Engineer: The target is RelE, an addiction module toxin from Betaproteobacteria. Its site combines strand residues with neighboring helices and loops, and the design is a 67-residue minibinder.

Target sequence: MTTSESTPSQRGPYGLLFLPQAWDEWRALDGSIRKALKSLLIKRLVHPHAPGSALKDELAGLYKIKLLRHGIRLTYRVDDGVLVVIVFCVGKREGALAYRITLVRLKQAKAAGNGLALKSASA

Starting binder: QLSDEEAFEILKEHFKSQGLNDSFAKSQLGASGDKSEIVEFYISIGEEAKKLAKSKSSEEDEEEEED

The predicted pose of the binder on its target:
Amino acid sequence: MTTSESTPSQRGPYGLLFLPQAWDEWRALDGSIRKALKSLLIKRLVHPHAPGSALKDELAGLYKIKLLRHGIRLTYRVDDGVLVVIVFCVGKREGALAYRITLVRLKQAKAAGNGLALKSASA
Amino acid sequence: QLSDEEAFEILKEHFKSQGLNDSFAKSQLGASGDKSEIVEFYISIGEEAKKLAKSKSSEEDEEEEED
């Protein structure tokens, strides 16, 4: 009898990073909004893979957090190789715009080759 | 009140416990404003996340609703 315990990939808490542009956006938020959003981020650092928040297509591997009452969206990438959540975009904006900005920044981070957008590679 | 070099050393140590190399810490030096602010934020949120993880299963989906 082989005991293969299939364990869900639940590792935590993950580390947190902001892209510099996302940190600038974070600093521009009202303090009460930052407090509410920080509370949600803390939960995502413990459980970053939230299926209902997953982004699709070119943004696969990224997720969103929304503050219902404030119209705020935050997008982040999960890197399970190094156990980090990387915030790409945050602010009051429509979802499509938030996702387009996120995609631009993802492509820029990949071009920079600094690991913020790169999968911990199988290279 | 941190110089870029002091902030880099603190972030390097902080991220090293997460398995992140120095380029992650260095990328943070491009952030605007006082580096003390982001350093303090990362340390604070990391400690809060550790507390949450220890206090067991957190509630799912508190403020995560539709668009």

How should I read the outcomes?

Analyst: Structures and binding effects alike are computed estimates, with no experimental test behind them. Each mutant is made from the best design so far, called the reference, and compared with it.

Engineer: With the starting binder as the reference, what does K50->R in helix 3 do?

Analyst: The predicted effect is neutral, so it isn't kept. Arginine rests against target P13 just as lysine does. Both have a long carbon stem and a positive tip, and either stem appears to suit the proline ring.

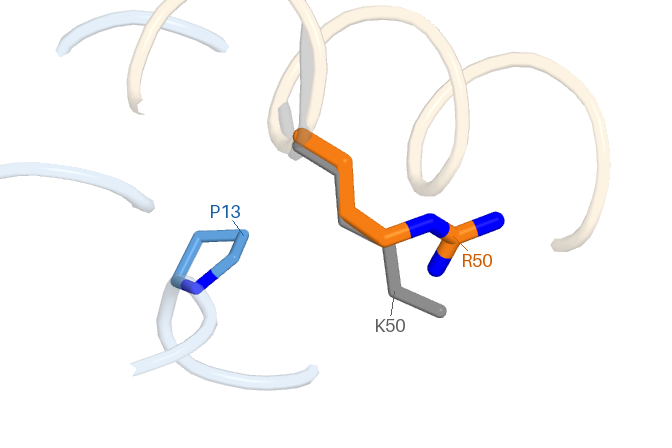
Binder K50->R beside target P13, with the old side chain gray, the new one orange and the target residue blue. Throughout, dashed lines are the polar contacts of just the one model drawn; some don't hold up in repeat predictions, and the text doesn't count them.

Engineer: And L52->F, further along that helix?

Analyst: It is about level by the score, and leucine stays. Both side chains meet target I42, K43 and V46. This helical surface seems to have room for a ring, but the extra bulk finds no new partner.

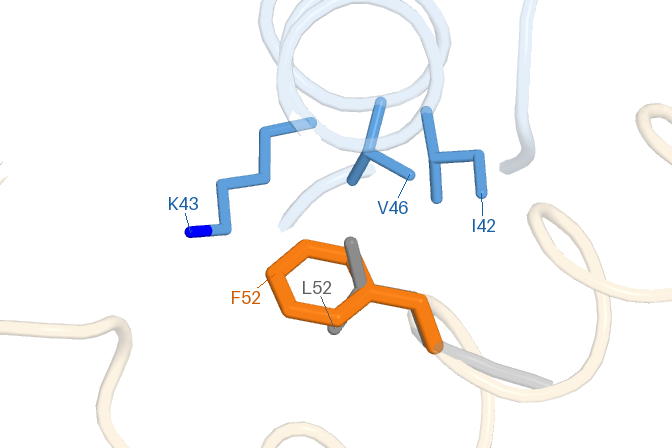
Binder L52->F with target I42, K43 and V46.

Engineer: What about D67->P, at the end of the binder's tail?

Analyst: The mutant performs about the same in silico and is set aside. Aspartate forms salt bridges with target K66 and R73, whereas proline has no lasting contact. Those charge pairs probably contribute little, as is common at a flexible, exposed chain end.

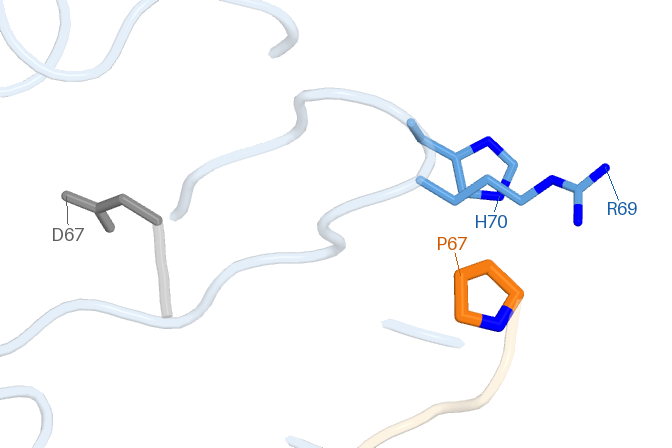
Binder D67->P near target R69 and H70, with the old binder laid onto the new pose.

Engineer: How does I45->V in helix 3 fare?

Analyst: It is a comparable predicted binder, so the reference stands. Isoleucine reaches target L16, K38, L41, I42 and L45, while the shorter valine retains only L16 and K38. The contacts don't explain why that loss is tolerated.

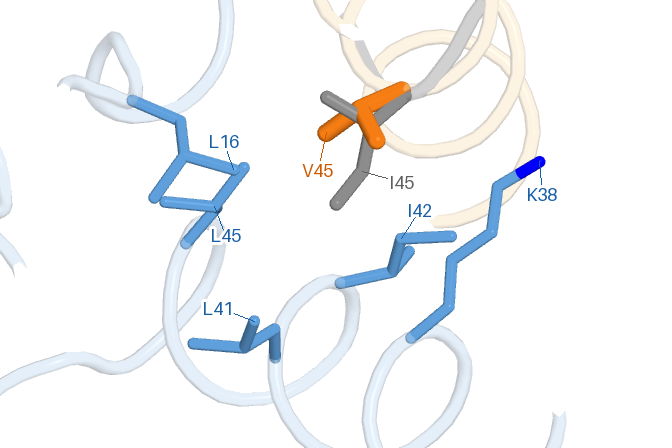
Binder I45->V among target L16, K38, L41, I42 and L45.

Engineer: Back at the tail, what happens with D67->V?

Analyst: There is no appreciable change by the score, and aspartate stays. The salt bridges to target K66 and R73 give way to a glancing contact with K66. Like proline, valine suggests that the negative charge here is dispensable.

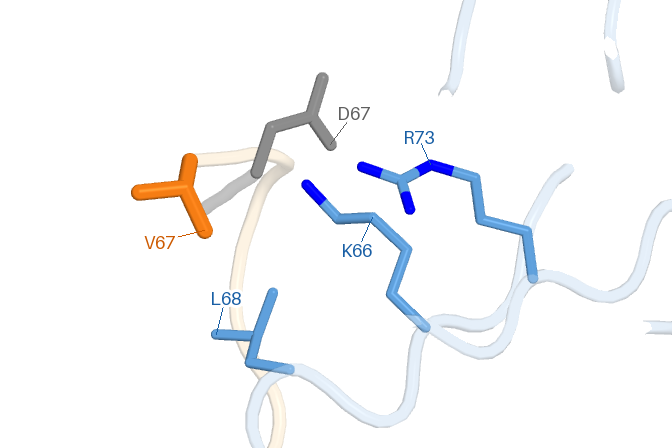
Binder D67->V with target K66, L68 and R73.

Engineer: What comes of Q28->I + F41->M, in helices 2 and 3?

Analyst: The modelled interface deteriorates, and neither is kept. Binder Q28 lies against target L17 and hydrogen bonds to the backbone of F18. Isoleucine's side chain cannot make that bond and only grazes L17 and W23. Binder F41 contacts target L16, F18, W23, W26 and K38, but methionine retains only W23. Binder S32 also loses its hydrogen bonds to target D24, and binder E37 its contact with target W23. Either substitution, or both, could be responsible.

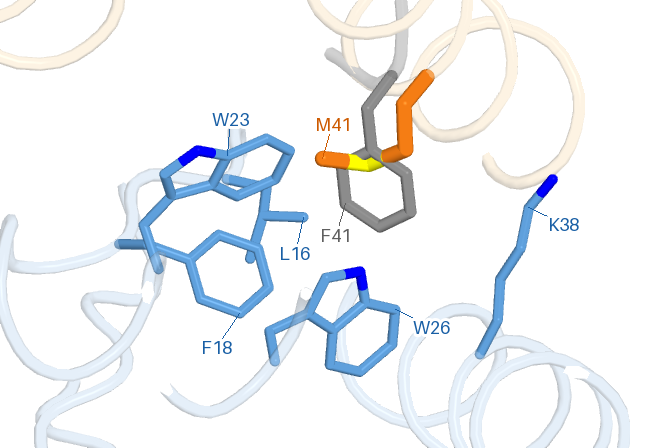
Binder F41->M with target L16, F18, W23, W26 and K38.

Engineer: What does the charge reversal E62->R do in the tail?

Analyst: Its predicted effect is negligible, and the reference holds. Glutamate only brushes target K43, and arginine finds no regular partner. The position seems too loosely engaged for its charge to matter.

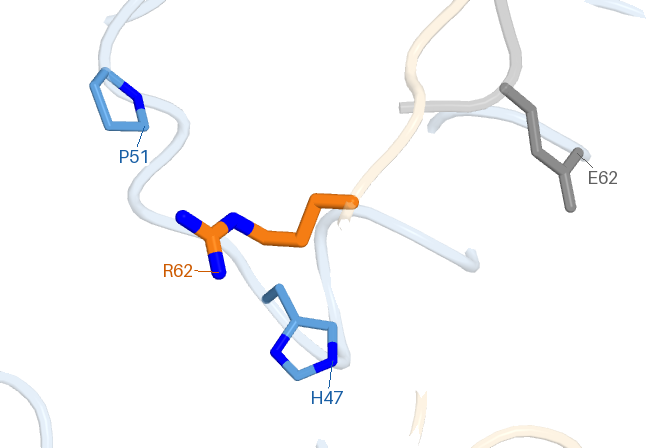
Binder E62->R near target H47 and P51, with the old binder overlaid on the new pose.

Engineer: And Q28->F + I45->Y, in helices 2 and 3?

Analyst: This is a far poorer predicted binder and is dropped. It has no reliable placement on the target, so its new contacts are unknown. Phenylalanine cannot reproduce the hydrogen bond from binder Q28 to the target F18 backbone. Tyrosine may be too large or too polar for the space around target L16, L41, I42 and L45. Both explanations are inferences, and the pair doesn't separate them.

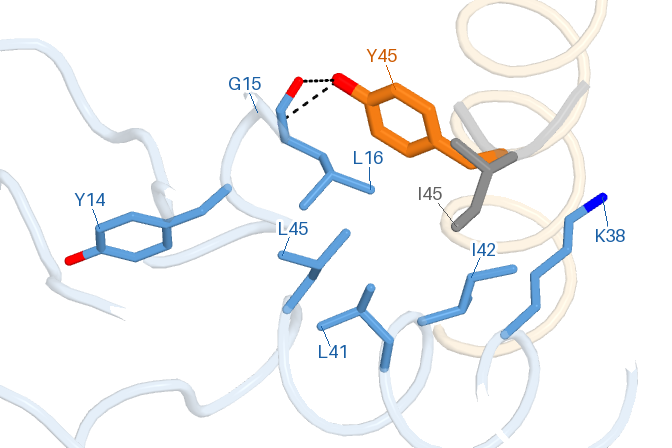
Binder I45->Y with nearby target residues, including L16, K38, L41, I42 and L45.

Engineer: How about E37->D + E59->D, in helix 3 and the tail?

Analyst: The mutant roughly matches the reference in silico and isn't adopted. At binder position 37, the shorter aspartate gives up packing against target W23 and R27 but preserves the salt bridge to R27, which may be enough. Neither residue at binder position 59 engages the target consistently.

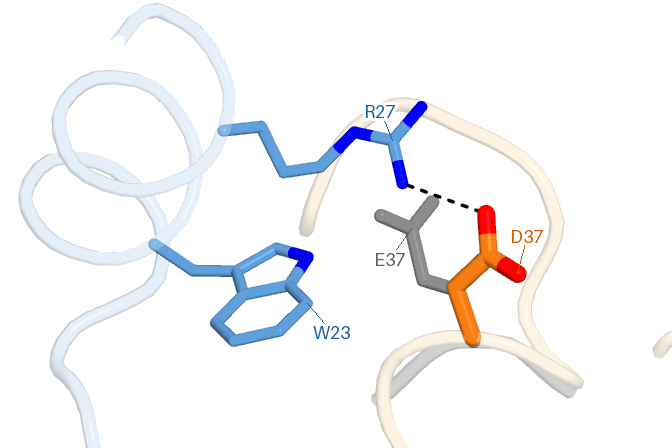
Binder E37->D beside target W23 and R27.

Engineer: What is the outcome of I45->V + E66->Y?

Analyst: The two designs are about equal by the score, so the reference stays. Valine again keeps target L16 and K38 while losing L41, I42 and L45. In the tail, binder E66 skims target K66 and L68, and tyrosine settles against nothing. A slightly smaller aliphatic residue at binder position 45 again looks acceptable.

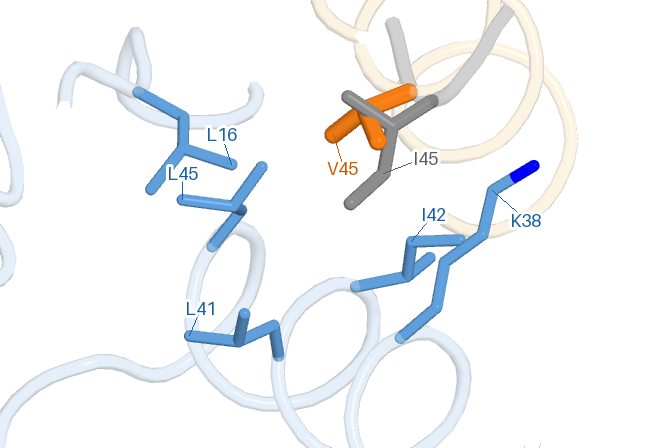
Binder I45->V with target L16, K38, L41, I42 and L45.

Engineer: What about I38->Y + A49->I, both in helix 3?

Analyst: The predicted effect is strongly negative, and both are discarded. In the reference, binder I38 touches target W23, and binder A49 sits against target P13 and L45. The mutant's position on the target is too uncertain to assign contacts. Both substitutions add bulk where the surfaces already meet, so crowding is plausible, but I can't pin it on either.

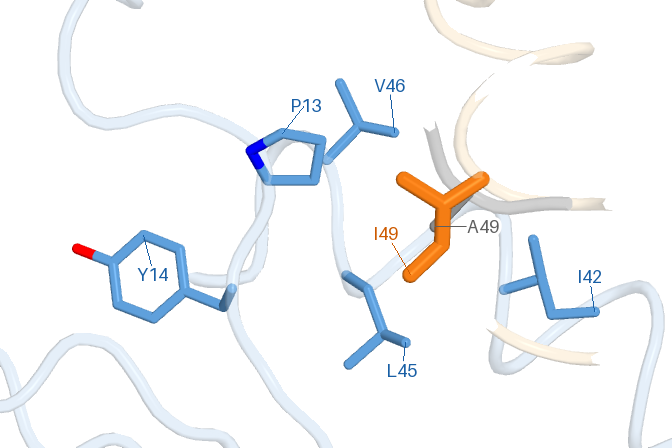
Binder A49->I with target P13, Y14, I42, L45 and V46.

Engineer: How does E62->T in the tail compare?

Analyst: The modelled interface is essentially as good as before, and glutamate stays. Its faint contact with target K43 disappears, and threonine forms no stable replacement. Negative, positive and neutral side chains all appear to serve here.

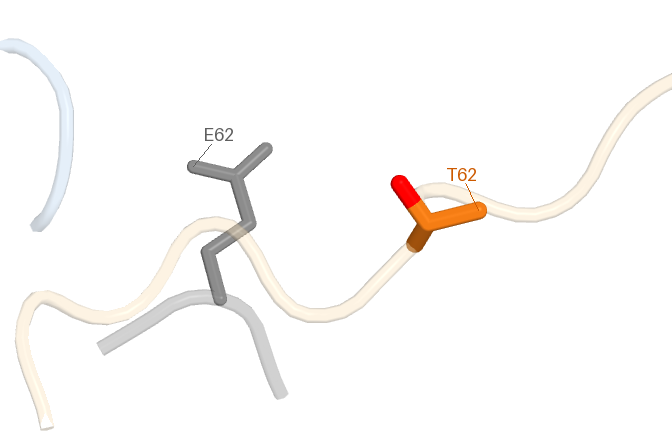
Binder E62->T, with the old binder laid onto the new pose and no target residue close enough to draw.

Engineer: What does A31->L in helix 2 do?

Analyst: It outperforms the reference in silico and takes its place. Like alanine, leucine meets target P20 and W23, and its larger nonpolar side chain probably covers those rings more fully. Other contacts shift too. Binder F24 gains target V82, and a backbone hydrogen bond of binder S32 moves from target D24 to W23. Meanwhile, binder E37 loses target W23 and binder F41 loses target K38.

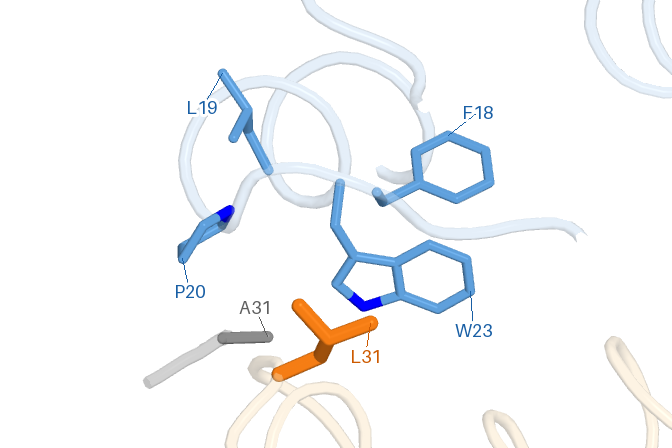
Binder A31->L with target F18, L19, P20 and W23.

Engineer: From that reference, what happens with L31->V + F41->M?

Analyst: The mutant is inferior by the score, so L31 and F41 stay. Valine still touches target P20 and W23, though it has less reach. Methionine keeps target F18, W23 and W26 and trades L16 for K38. Binder Y42 gains packing with target L17 and F18, while binder S32 loses hydrogen bonds to target W23 and R27. Smaller side chains may fill the space around W23 less well, but their separate effects are unknown.

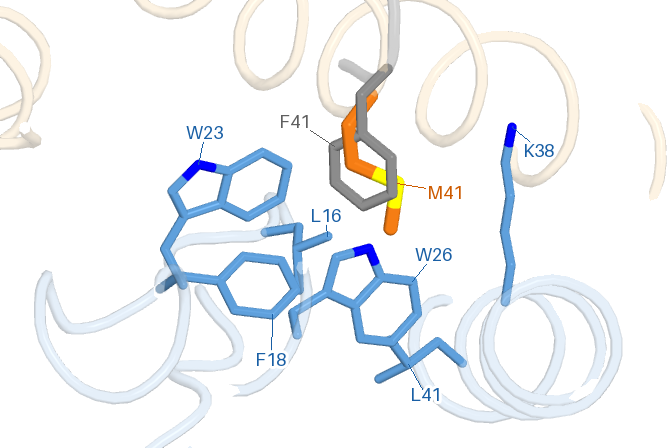
Binder F41->M among target L16, F18, W23, W26, K38 and L41.

Engineer: And E47->L + S57->G, in helix 3?

Analyst: The predicted effect is about nil, and neither is carried forward. These positions have no persistent target contact before or after, so the added leucine apparently has nothing to bury against. Binder I45 loses contact with target L45, at no evident cost.

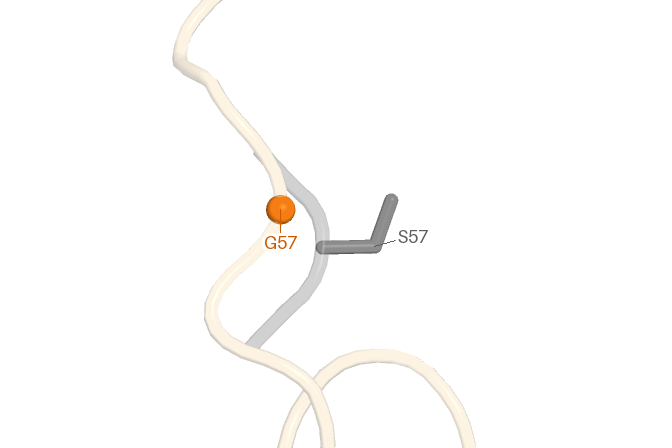
Binder S57->G, with no target residue near enough to show.

Engineer: What does F41->I do on its own?

Analyst: The modelled interface deteriorates sharply, and phenylalanine stays. Its ring spans target L16 and F18 on the strand and W23 and W26 on the helix, while isoleucine holds only the tryptophans. Binder E48 also loses its salt bridge to target K38. New contacts from binder E37 to target W23 and binder Y42 to target F18 don't compensate. This single substitution suggests that the pocket needs the reach and flat face of an aromatic ring.

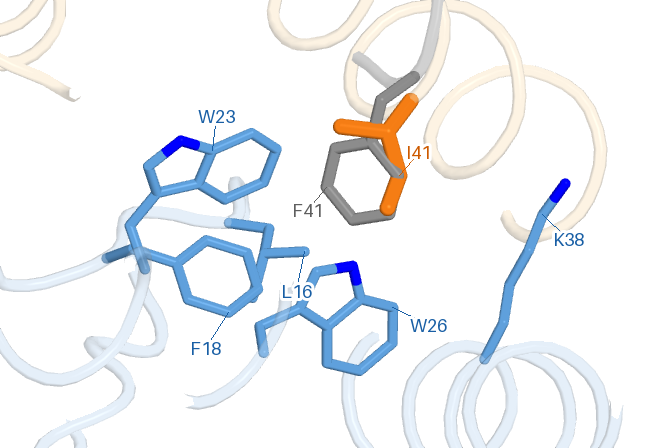
Binder F41->I with target L16, F18, W23, W26 and K38.

Engineer: How does K56->G + S57->G fare, at the end of helix 3?

Analyst: It performs much like the reference in silico and isn't kept. Neither position holds on to the target, with or without glycine, although binder F24 loses target V82 elsewhere. Glycine tends to loosen helices, but any fraying this far along seems harmless.

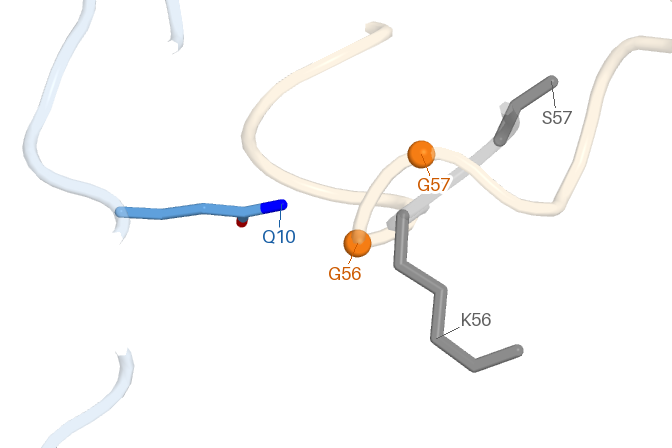
Binder K56->G + S57->G near target Q10.

Engineer: What about the loop substitutions N21->S + G33->K?

Analyst: This mutant is a better predicted binder and becomes the reference, with L31 retained. Binder position 21 has no lasting target contact either way, and lysine loses the slight touch that G33 has with target R27. Elsewhere, binder L31, S32 and E37 gain packing against target F18, W23 and R27, respectively. Binder L20 loses target V82, and binder S32 loses hydrogen bonds to target W23 and D24. The loops may reseat their neighbors, but direct contacts don't explain the gain, and neither substitution can be credited alone.

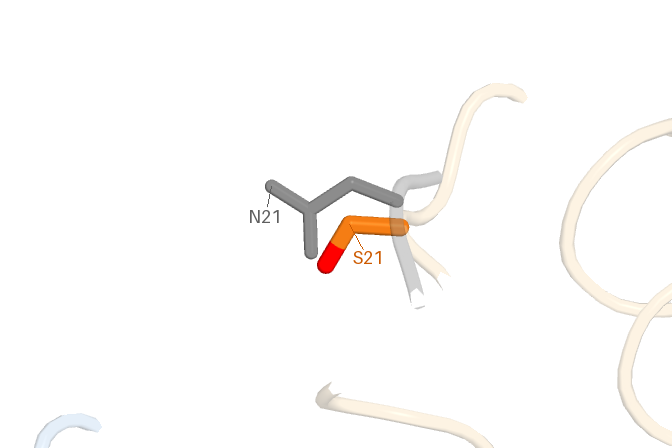
Binder N21->S, with no target residue close enough to draw.

Engineer: In that background, what does L31->A do?

Analyst: It underperforms in silico by a wide margin, so leucine stays. Leucine touches target F18, P20 and W23, whereas alanine reaches only P20. Binder S32 gains a hydrogen bond to target W23, and binder E37 and Y42 gain contacts with target W23 and L17, respectively, without making up the loss. That supports the idea that leucine's nonpolar bulk fills useful space.

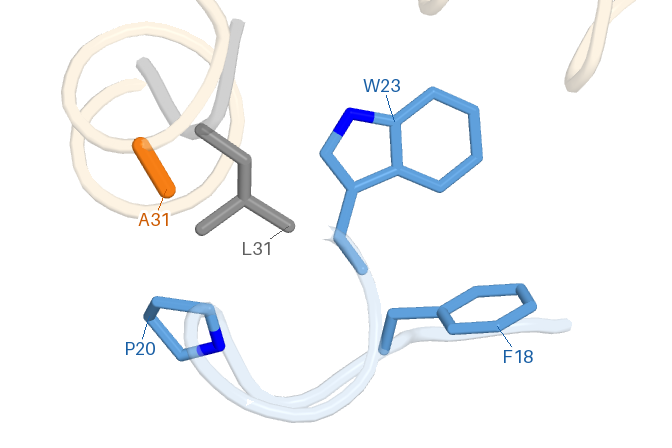
Binder L31->A beside target F18, P20 and W23.

Engineer: Which design comes out best overall?

Analyst: The one carrying N21->S + A31->L + G33->K. It is a far better predicted binder than the start, and its interface is modelled with confidence.

Final binder: QLSDEEAFEILKEHFKSQGLSDSFAKSQLGLSKDKSEIVEFYISIGEEAKKLAKSKSSEEDEEEEED

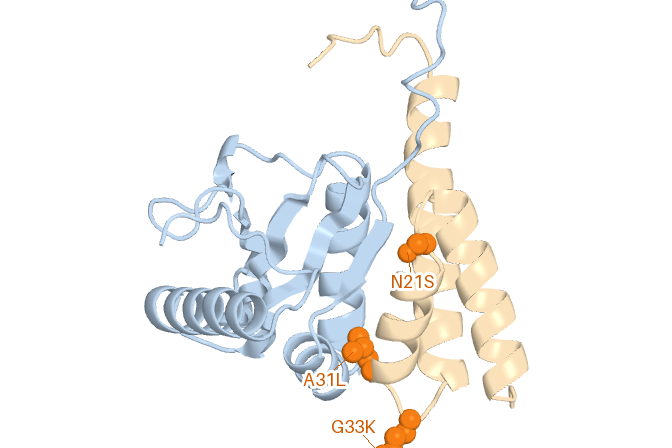
The whole final complex, with the target pale blue, the binder pale orange and the side chains that differ from the start as orange spheres.

Engineer: So what does this target want from a binder?

Analyst: The predictions favor close nonpolar packing around target L16, F18, P20, W23 and W26. The clearest evidence is for an aromatic ring at binder position 41 and a leucine-sized side chain at 31. Binder I38 and Y42 border that patch, while binder F15, F24 and Q28 cover target L17. Q28 also hydrogen bonds to the target F18 backbone, though its own contribution is never isolated.

Along the target helix from K38 to V46, the predictions are consistent with isoleucine or valine at binder position 45, a small residue at 49, and leucine or phenylalanine at 52. At the rim, binder E37 and E48 pair with target R27 and K38, and aspartate seems to serve at 37 too. Binder S21 and K33 are favored together, probably for an indirect reason, while the tail substitutions make little difference.

The predictions argue against shrinking binder L31 or giving up the ring of F41. More tentatively, since the evidence comes from paired substitutions, they disfavor hydrophobic replacements for binder Q28 and added bulk at positions 38, 45 and 49.